Client: My target is a DUF3368 domain-containing protein from Gemmatimonadota, possibly just one domain of it, and I have a 65-residue minibinder.

Target sequence: MIVISDSSSLIAVAAVGHLEVLRGLYGEVVVPHAVWTEVTARDRPGAADIRIATWIRVASVRNRALISDLPQRVGAGEGEAMVLAQELSADLLLIDERKARKTALQLGLPVTGIIGVLLEAKKAGLISAIKPILDQMEAVVAFRLKRSLYNAAVRAAGE

Starting design: QPLSKGEMFYLFDYHVNLVRRGLASPEDEFLGYAYEKLFRKYQRWIARSVDDDEEDDEPFDPDED

A model of the two together, with the target as the first chain:
């Protein structure tokens, strides 16, 4: 199974001390170089845990011209992640930013985000509840869902 | 407050992806199938959008087919 992550999802999970959830769910996570550089930046919450995570593999985009051919402008890490997902035929692509998610869907990529990760983690018994983790992500890294989406996610988790 | 089209798919891509990965329980499979139709509708809508941001903010309407 090939799982590729963008920066925001990885930063959020690491910042609240739940980076091992990704290992438990997926075994290995692949990131492009632009994402790796961003998530391991000095003084970023969770960066130390990411740097030593041997199960996070860094991979290079082979055809970088495809990044500039994307149907919409996205961040450098997001563009690399989407093209890498195409090149590796990824099973999941972790992206939370709205415009990047739409772009990935336009490309037919199997996109998911933090809500999907937490719902799967609870189903697998890796966490007991998603609500406290979402609350921590908002407090620590300003990862905020609209109130209606937050309530729907918590309800979907049975909480 | 109702969810937008984009928010509905952010919430339910989980069930679709579980089915695609062969990890769905019977309940997850039913939900994934139910949302597969809406997912294809959303993809067609995205492909035709002139302004993706404005249309993504529209409330979800299951009867809009």
């Amino acid at each position: 199974m090939i799982v590729i992550s963008d920066s925001s999802s990885l930063i959020a999970v690491a910042a609240v001390g739940h980076l091992e959830v990704l290992r438990g769910l997926y075994g290995e996570v692949v990131v492009p170089h632009a994402v790796w550089t961003e998530v391991t930046a000095r003084d970023r919450p969770g960066a130390a845990d990411i740097r030593i995570a041997t199960w996070i593999r860094v991979a290079s985009v082979r055809n970088r011209a495809l990044i500039s051919d994307l149907p919409q402008r996205v961040g450098a890490g997001e563009g690399e992640a989407m093209v890498l997902a195409q090149e590796l035929s990824a099973d999941l692509l972790l992206i939370d930013e709205r415009k990047a998610r739409k772009t990935a869907l336009q490309l037919g990529l199997p996109v998911t985000g933090i809500i999907g990760v937490l719902l799967e983690a609870k189903k697998a018994g890796l966490i007991s509840a998603i609500k406290p983790i979402l609350d921590q992500m908002e407090a620590v890294v300003a990862f905020r869902l609209k109130r209606s989406l937050y309530n729907a996610a918590v309800r979907a988790a049975g909480e | 407050q109702p969810l937008s089209k984009g928010e509905m798919f952010y919430l339910f891509d989980y069930h679709v992806n579980l089915v695609r990965r062969g990890l769905a329980s019977p309940e997850d499979e039913f939900l994934g199938y139910a949302y597969e139709k809406l997912f294809r509708k959303y993809q067609r809508w995205i492909a035709r959008s002139v302004d993706d941001d404005e249309e993504d903010d529209e409330p979800f309407d299951p009867d809009e087919d």

How does it sit?

Consultant: Every structure and outcome here is computed, with no experiment behind it. The binder's first helix lays Tyr10, Leu11 and Tyr14 against a largely hydrophobic target surface including Ile115, Leu119, Leu149 and Ala152. Its second helix covers the target's Leu105, and its acidic tail meets the target's Arg98. This is our initial reference, the best design so far.

Client: Rate Y10F with D56G: helps, hurts, or neutral?

Consultant: Hurts, by prediction, and the design has no reliable pose. In the first helix, Tyr10 hydrogen-bonds to the target's Asp96, while the tail's Asp56 pairs with the target's Arg98. Phenylalanine lacks the hydroxyl and glycine the charge, so either loss could be responsible.

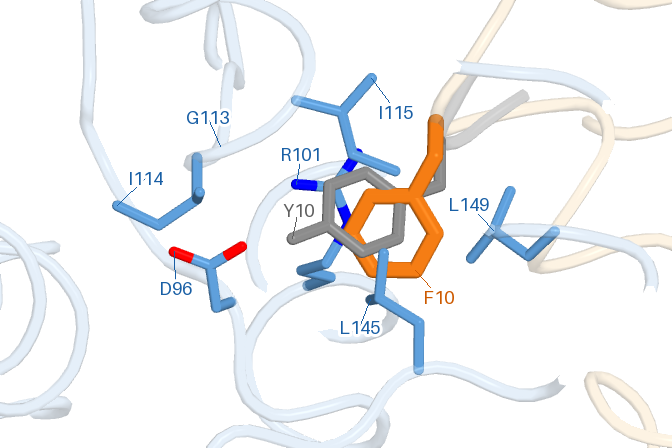
Y10F near the target's Asp96, Arg101 and Ile115, with the old side chain gray, the new one orange and target residues blue. Dashes in these pictures mark polar contacts in a single prediction; the description keeps to bonds found in a majority of the models.

Client: Before I order L3N with Y10N, does the pair hurt binding?

Consultant: Yes, predicted binding suffers badly, and the placement becomes uncertain. Leu3, in the binder's opening loop, rests on the target's Leu149 and Ala152, and Tyr10 covers its Ile115 and Leu149. Small, polar asparagines probably cover this greasy surface poorly.

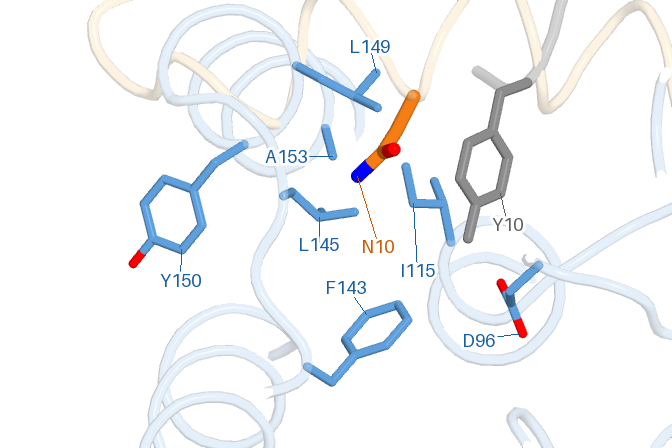
Y10N laid onto the earlier pose, near the target's Asp96, Ile115 and Leu149.

Client: Does L11T with D13Y compromise binding relative to the reference?

Consultant: Yes, severely in the model, with no dependable pose. Along the first helix, Leu11 touches the target's Ala152 and Ala153, and Asp13 forms a salt bridge with its Arg101. Threonine offers less hydrophobic reach and tyrosine trades charge for bulk, but their effects can't be separated.

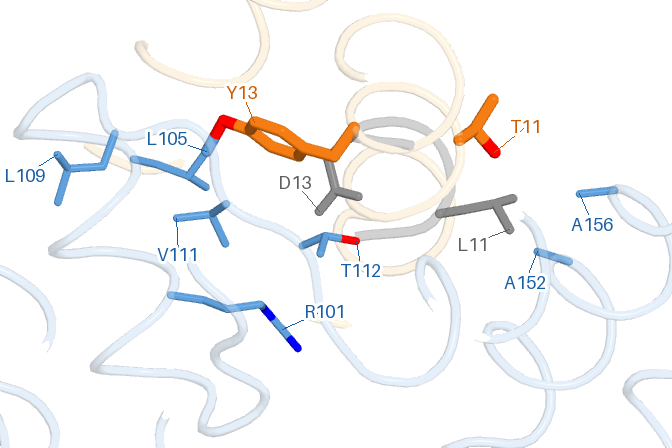
D13Y and L11T with the target's Arg101, Thr112 and Ala152.

Client: Is it true that I46E with D56E would leave binding unaffected?

Consultant: No, binding is expected to drop, and the pose is unresolved. Ile46, in the second helix, lies against the target's Lys102, Leu105 and Gln106. A charge beside that leucine may be costly, although the longer acid at binder position 56 could also matter.

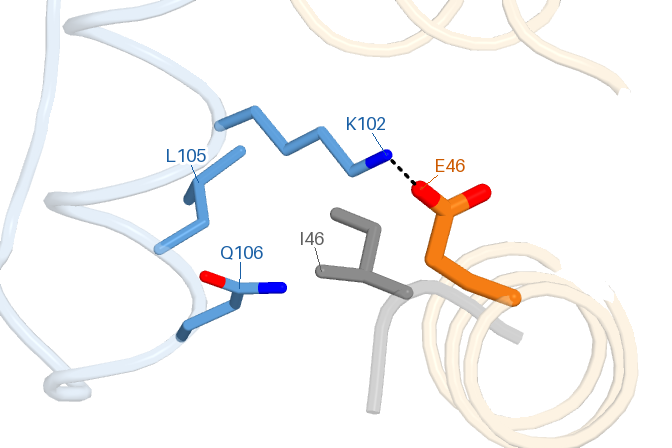
I46E with the target's Lys102, Leu105 and Gln106.

Client: Statement: D52K would impair recognition of the target. True?

Consultant: Not true; predicted recognition stays steady. This loop residue swaps a hydrogen bond with the target's Gln72 for one with Gln106 and keeps its backbone bond to Lys102. That may be why it tolerates a charge reversal. The starting design remains the reference.

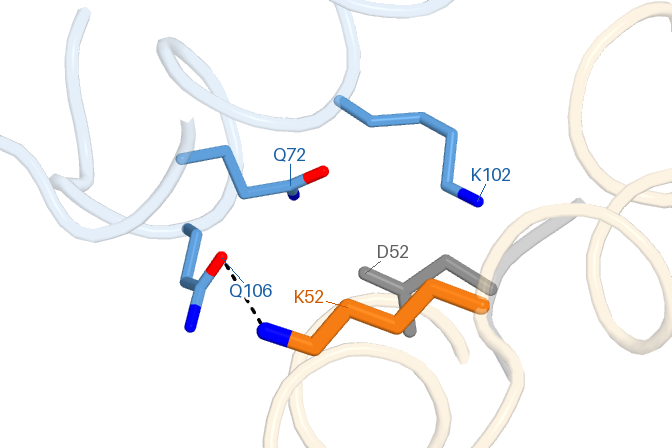
D52K with the target's Gln72, Lys102 and Gln106.

Client: How would you rate L18M?

Consultant: Neutral, as modelled. Leu18, in the first helix, only grazes the target's Glu120 and Lys123. The longer methionine settles against both, but the added contact brings no clear gain, so it isn't kept.

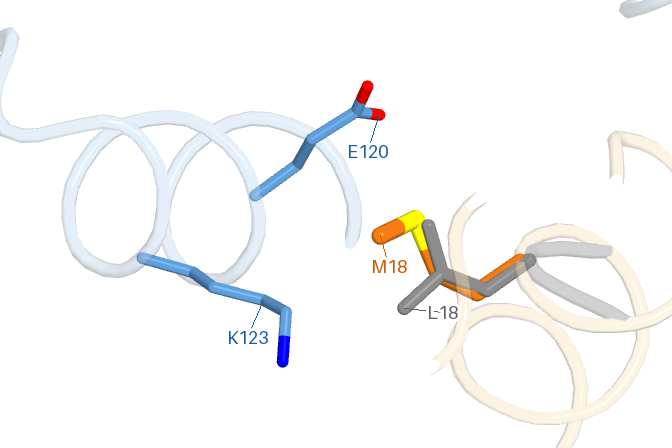
L18M with the target's Glu120 and Lys123.

Client: Before E7D with V50A goes on the order sheet, does it hurt binding?

Consultant: No, it is predicted to help. In the first helix, the shorter Asp7 stays on the target's Leu149 but moves its salt bridge from Lys146 to Arg98. In the loop, Ala50 nestles against the target's Gln72 and Lys102, where valine had no lasting contact. The binder's Tyr10 also gains a hydrogen bond to the target's Ile114 backbone. Smaller side chains may allow closer seating, though neither earns the credit alone. Both carry forward in the new reference.

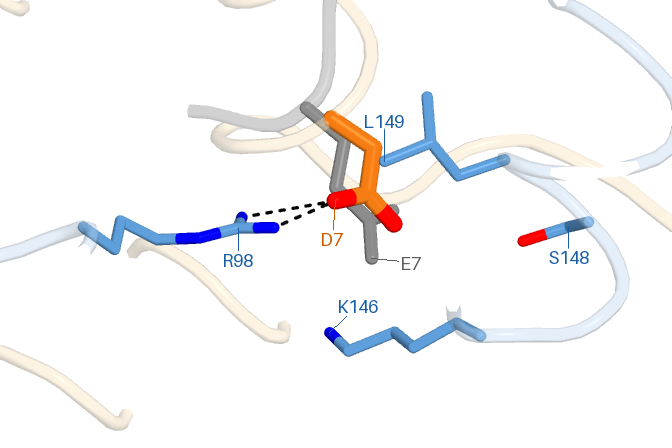
E7D with the target's Arg98, Lys146 and Leu149.

Client: Does A47S compromise binding against that reference?

Consultant: Yes, the prediction is weaker. Ala47, late in the second helix, just brushes the target's Gln106, and serine makes no consistent contact. Nearby, the binder's Trp45 and Arg48 lose contacts with the target's Lys102 and Gln106, respectively. Serine favors helices less than alanine, so it may unsettle this stretch.

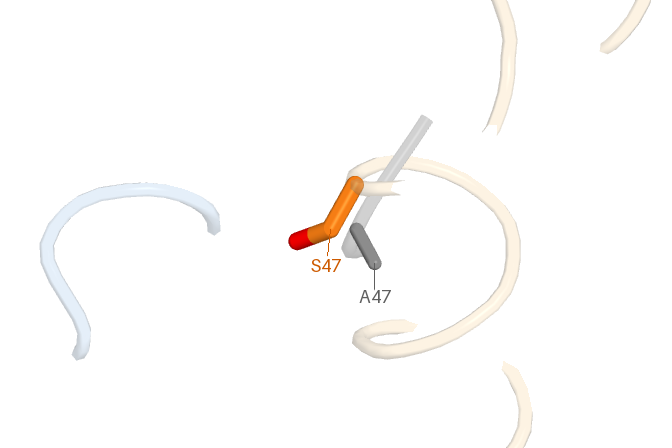
A47S, with no target residue close enough to be drawn.

Client: Would D56M with D57N leave binding unaffected?

Consultant: No, modelled binding drops. In the reference, these tail aspartates pair with the target's Lys102 and Lys146. Met56 hardly reaches that Lys102, and Asn57 instead hydrogen-bonds to the target's Arg98. Neutral side chains probably suit this positive region less well.

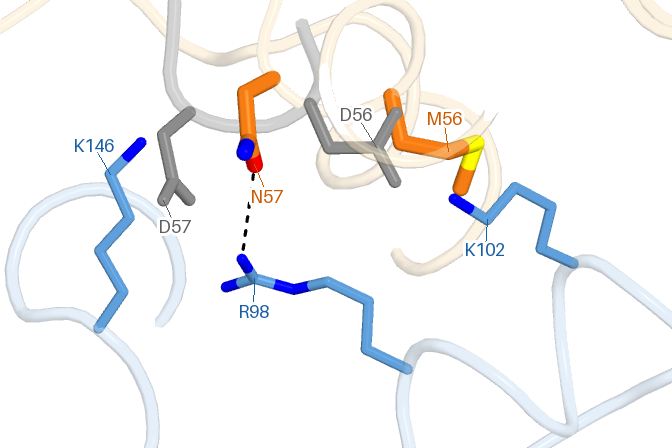
D57N and D56M with the target's Arg98, Lys102 and Lys146.

Client: Statement: L11A would impair recognition. True?

Consultant: True; predicted recognition falls sharply, with no trustworthy pose. Leu11 fills the space against the target's Leu149 and Ala152, which alanine is probably too short to do. This lone replacement suggests that the smaller threonine could also have contributed to the earlier loss.

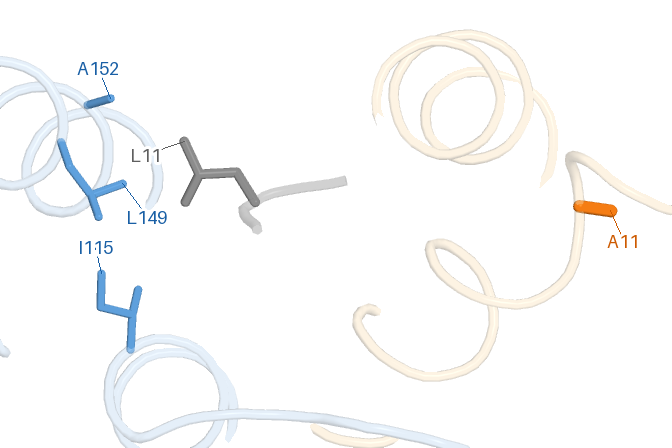
L11A laid onto the earlier pose, near the target's Ile115, Leu149 and Ala152.

Client: Rate R21E with R48Q: helps, hurts, or neutral?

Consultant: Hurts greatly, by prediction. Arg21, in the first helix, leans on the target's Met1 and Leu92 and pairs with its Glu120. Glutamate loses all of this and may be repelled. In the loop, Gln48 keeps the backbone bond to the target's Gln106, making R21E the likelier cause, though it isn't isolated.

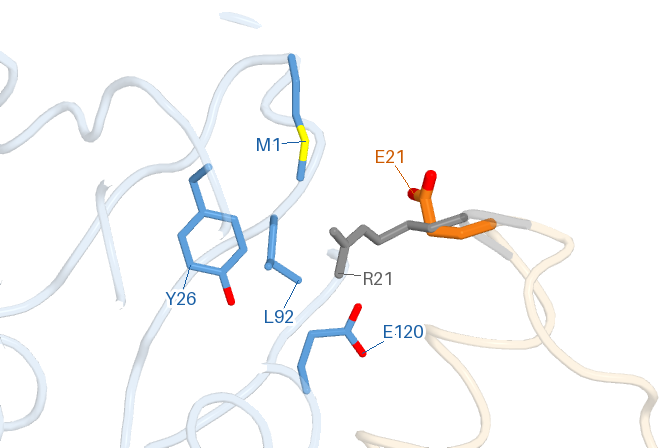
R21E with the target's Met1, Leu92 and Glu120.

Client: Before I order A50D, does it hurt binding?

Consultant: Yes, computed binding suffers. Aspartate gives up alanine's fit against the target's Gln72 and scarcely meets Lys102. Since valine also made no stable contact, this loop position seems to prefer something small, even with a positive charge nearby.

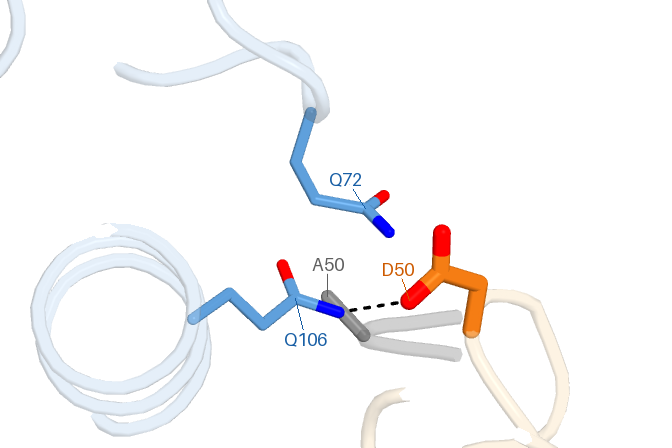
A50D near the target's Gln72 and Gln106, with the old binder laid onto the new pose.

Client: Does S49P compromise binding relative to the reference?

Consultant: No, it's a large predicted improvement. Serine and proline both make a backbone hydrogen bond to the target's Lys102, so local contacts don't explain it. Proline may stiffen the loop in a useful shape. Farther away, the binder's Leu3 and Tyr10 regain the target's Leu149, and Leu11 reaches its Ile115, although some salt bridges disappear. This design becomes the reference.

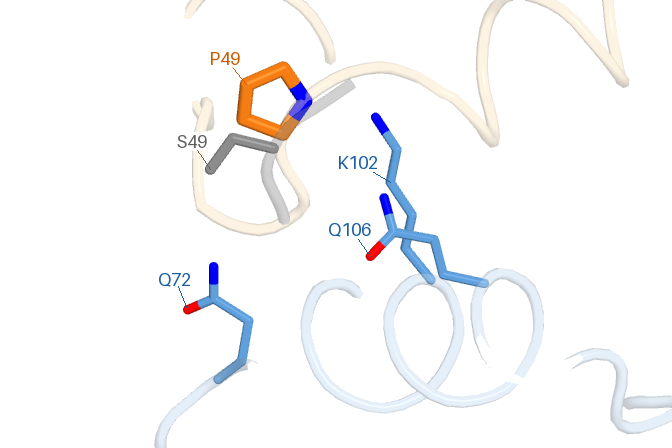
S49P with the target's Gln72, Lys102 and Gln106.

Client: Is it true that D7E with D53E would leave binding unaffected?

Consultant: No, it is expected to drop. In this reference, Asp7 pairs with the target's Lys146, whereas glutamate hydrogen-bonds to its Ser148. The tail's Glu53 gains a salt bridge to the target's Arg98, but the binder's Tyr10 and Leu11 lose contacts with the target's Ile115. The first helix may sit less well, though either replacement could be the cause.

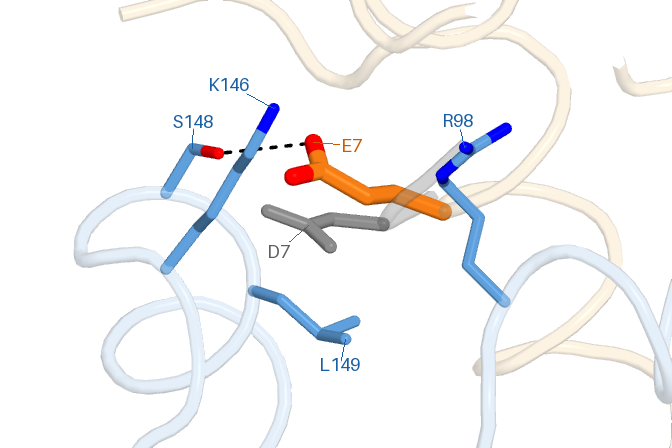
D7E with the target's Arg98, Lys146, Ser148 and Leu149.

Client: Statement: Y35S would impair recognition. True?

Consultant: Not true; it holds steady in the model. Neither side chain at this second-helix position keeps contact with the target, which probably explains the tolerance. The reference is unchanged.

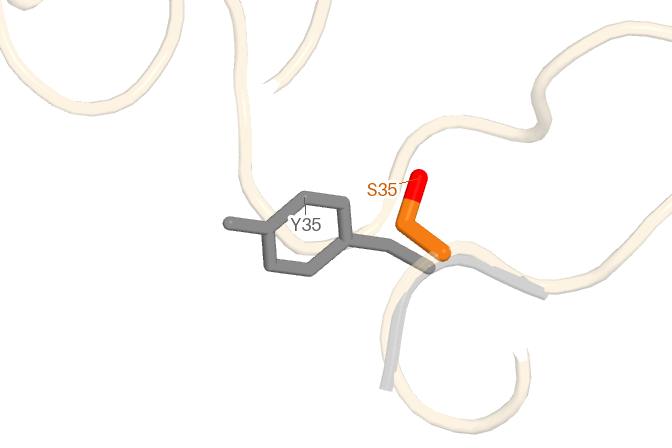
Y35S, with no target residue near enough to be drawn.

Client: What's your rating for R20K with Y42I?

Consultant: It hurts predicted binding heavily. Arg20, in the first helix, rests on the target's Pro110, and Tyr42, in the second, on its Leu105. Both contacts vanish. Lysine and isoleucine keep the charge and hydrophobicity, so the broad, flat groups they replace may matter, in unknown proportion.

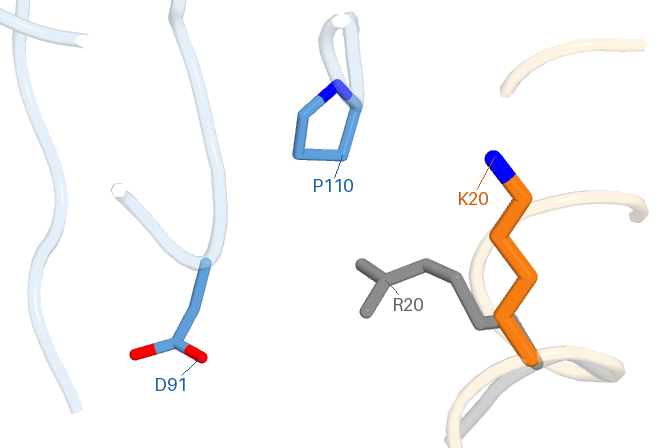
R20K with the target's Asp91 and Pro110.

Client: Which design comes out best overall?

Consultant: The one carrying E7D, S49P and V50A. Its modelled interface is confident, and its predicted binding is far better than the start's.

Final design: QPLSKGDMFYLFDYHVNLVRRGLASPEDEFLGYAYEKLFRKYQRWIARPADDDEEDDEPFDPDED

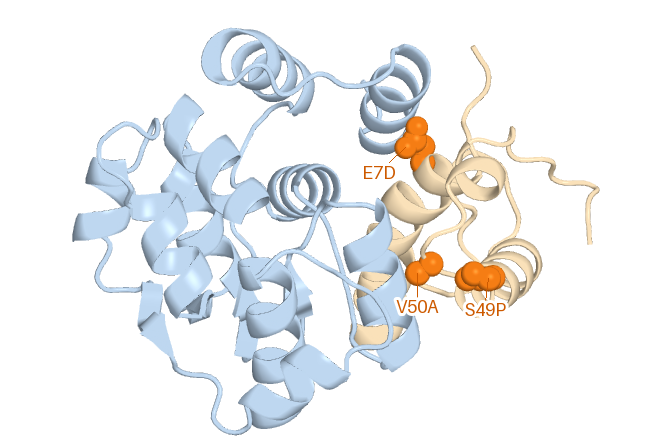
The final complex, with the target pale blue, the binder pale orange and side chains that differ from the start as orange spheres.

Client: So what does this target want from a binder?

Consultant: The predictions favor hydrophobic coverage of its Ile115, Leu149 and Ala152 by the binder's Leu3, Tyr10 and Leu11, with the tyrosine also bonding to the target's Asp96. Around that patch they favor complementary charges: the binder's Asp7, Asp13, Arg21 and acidic tail face the target's Lys146, Arg101, Glu120 and Arg98, respectively. They also favor the binder's Arg20 on the target's Pro110, Tyr42 and Ile46 on its Leu105, and a compact Pro49 and Ala50 beside its Lys102.

Single replacements argue against shrinking the binder's Leu11, putting serine at 47 or putting aspartate at 50. Paired ones caution, less specifically, against polar residues on the hydrophobic patches, an acid facing the target's Glu120, and a less acidic tail. Binder positions 18, 35 and 52 appear to tolerate the replacements tried.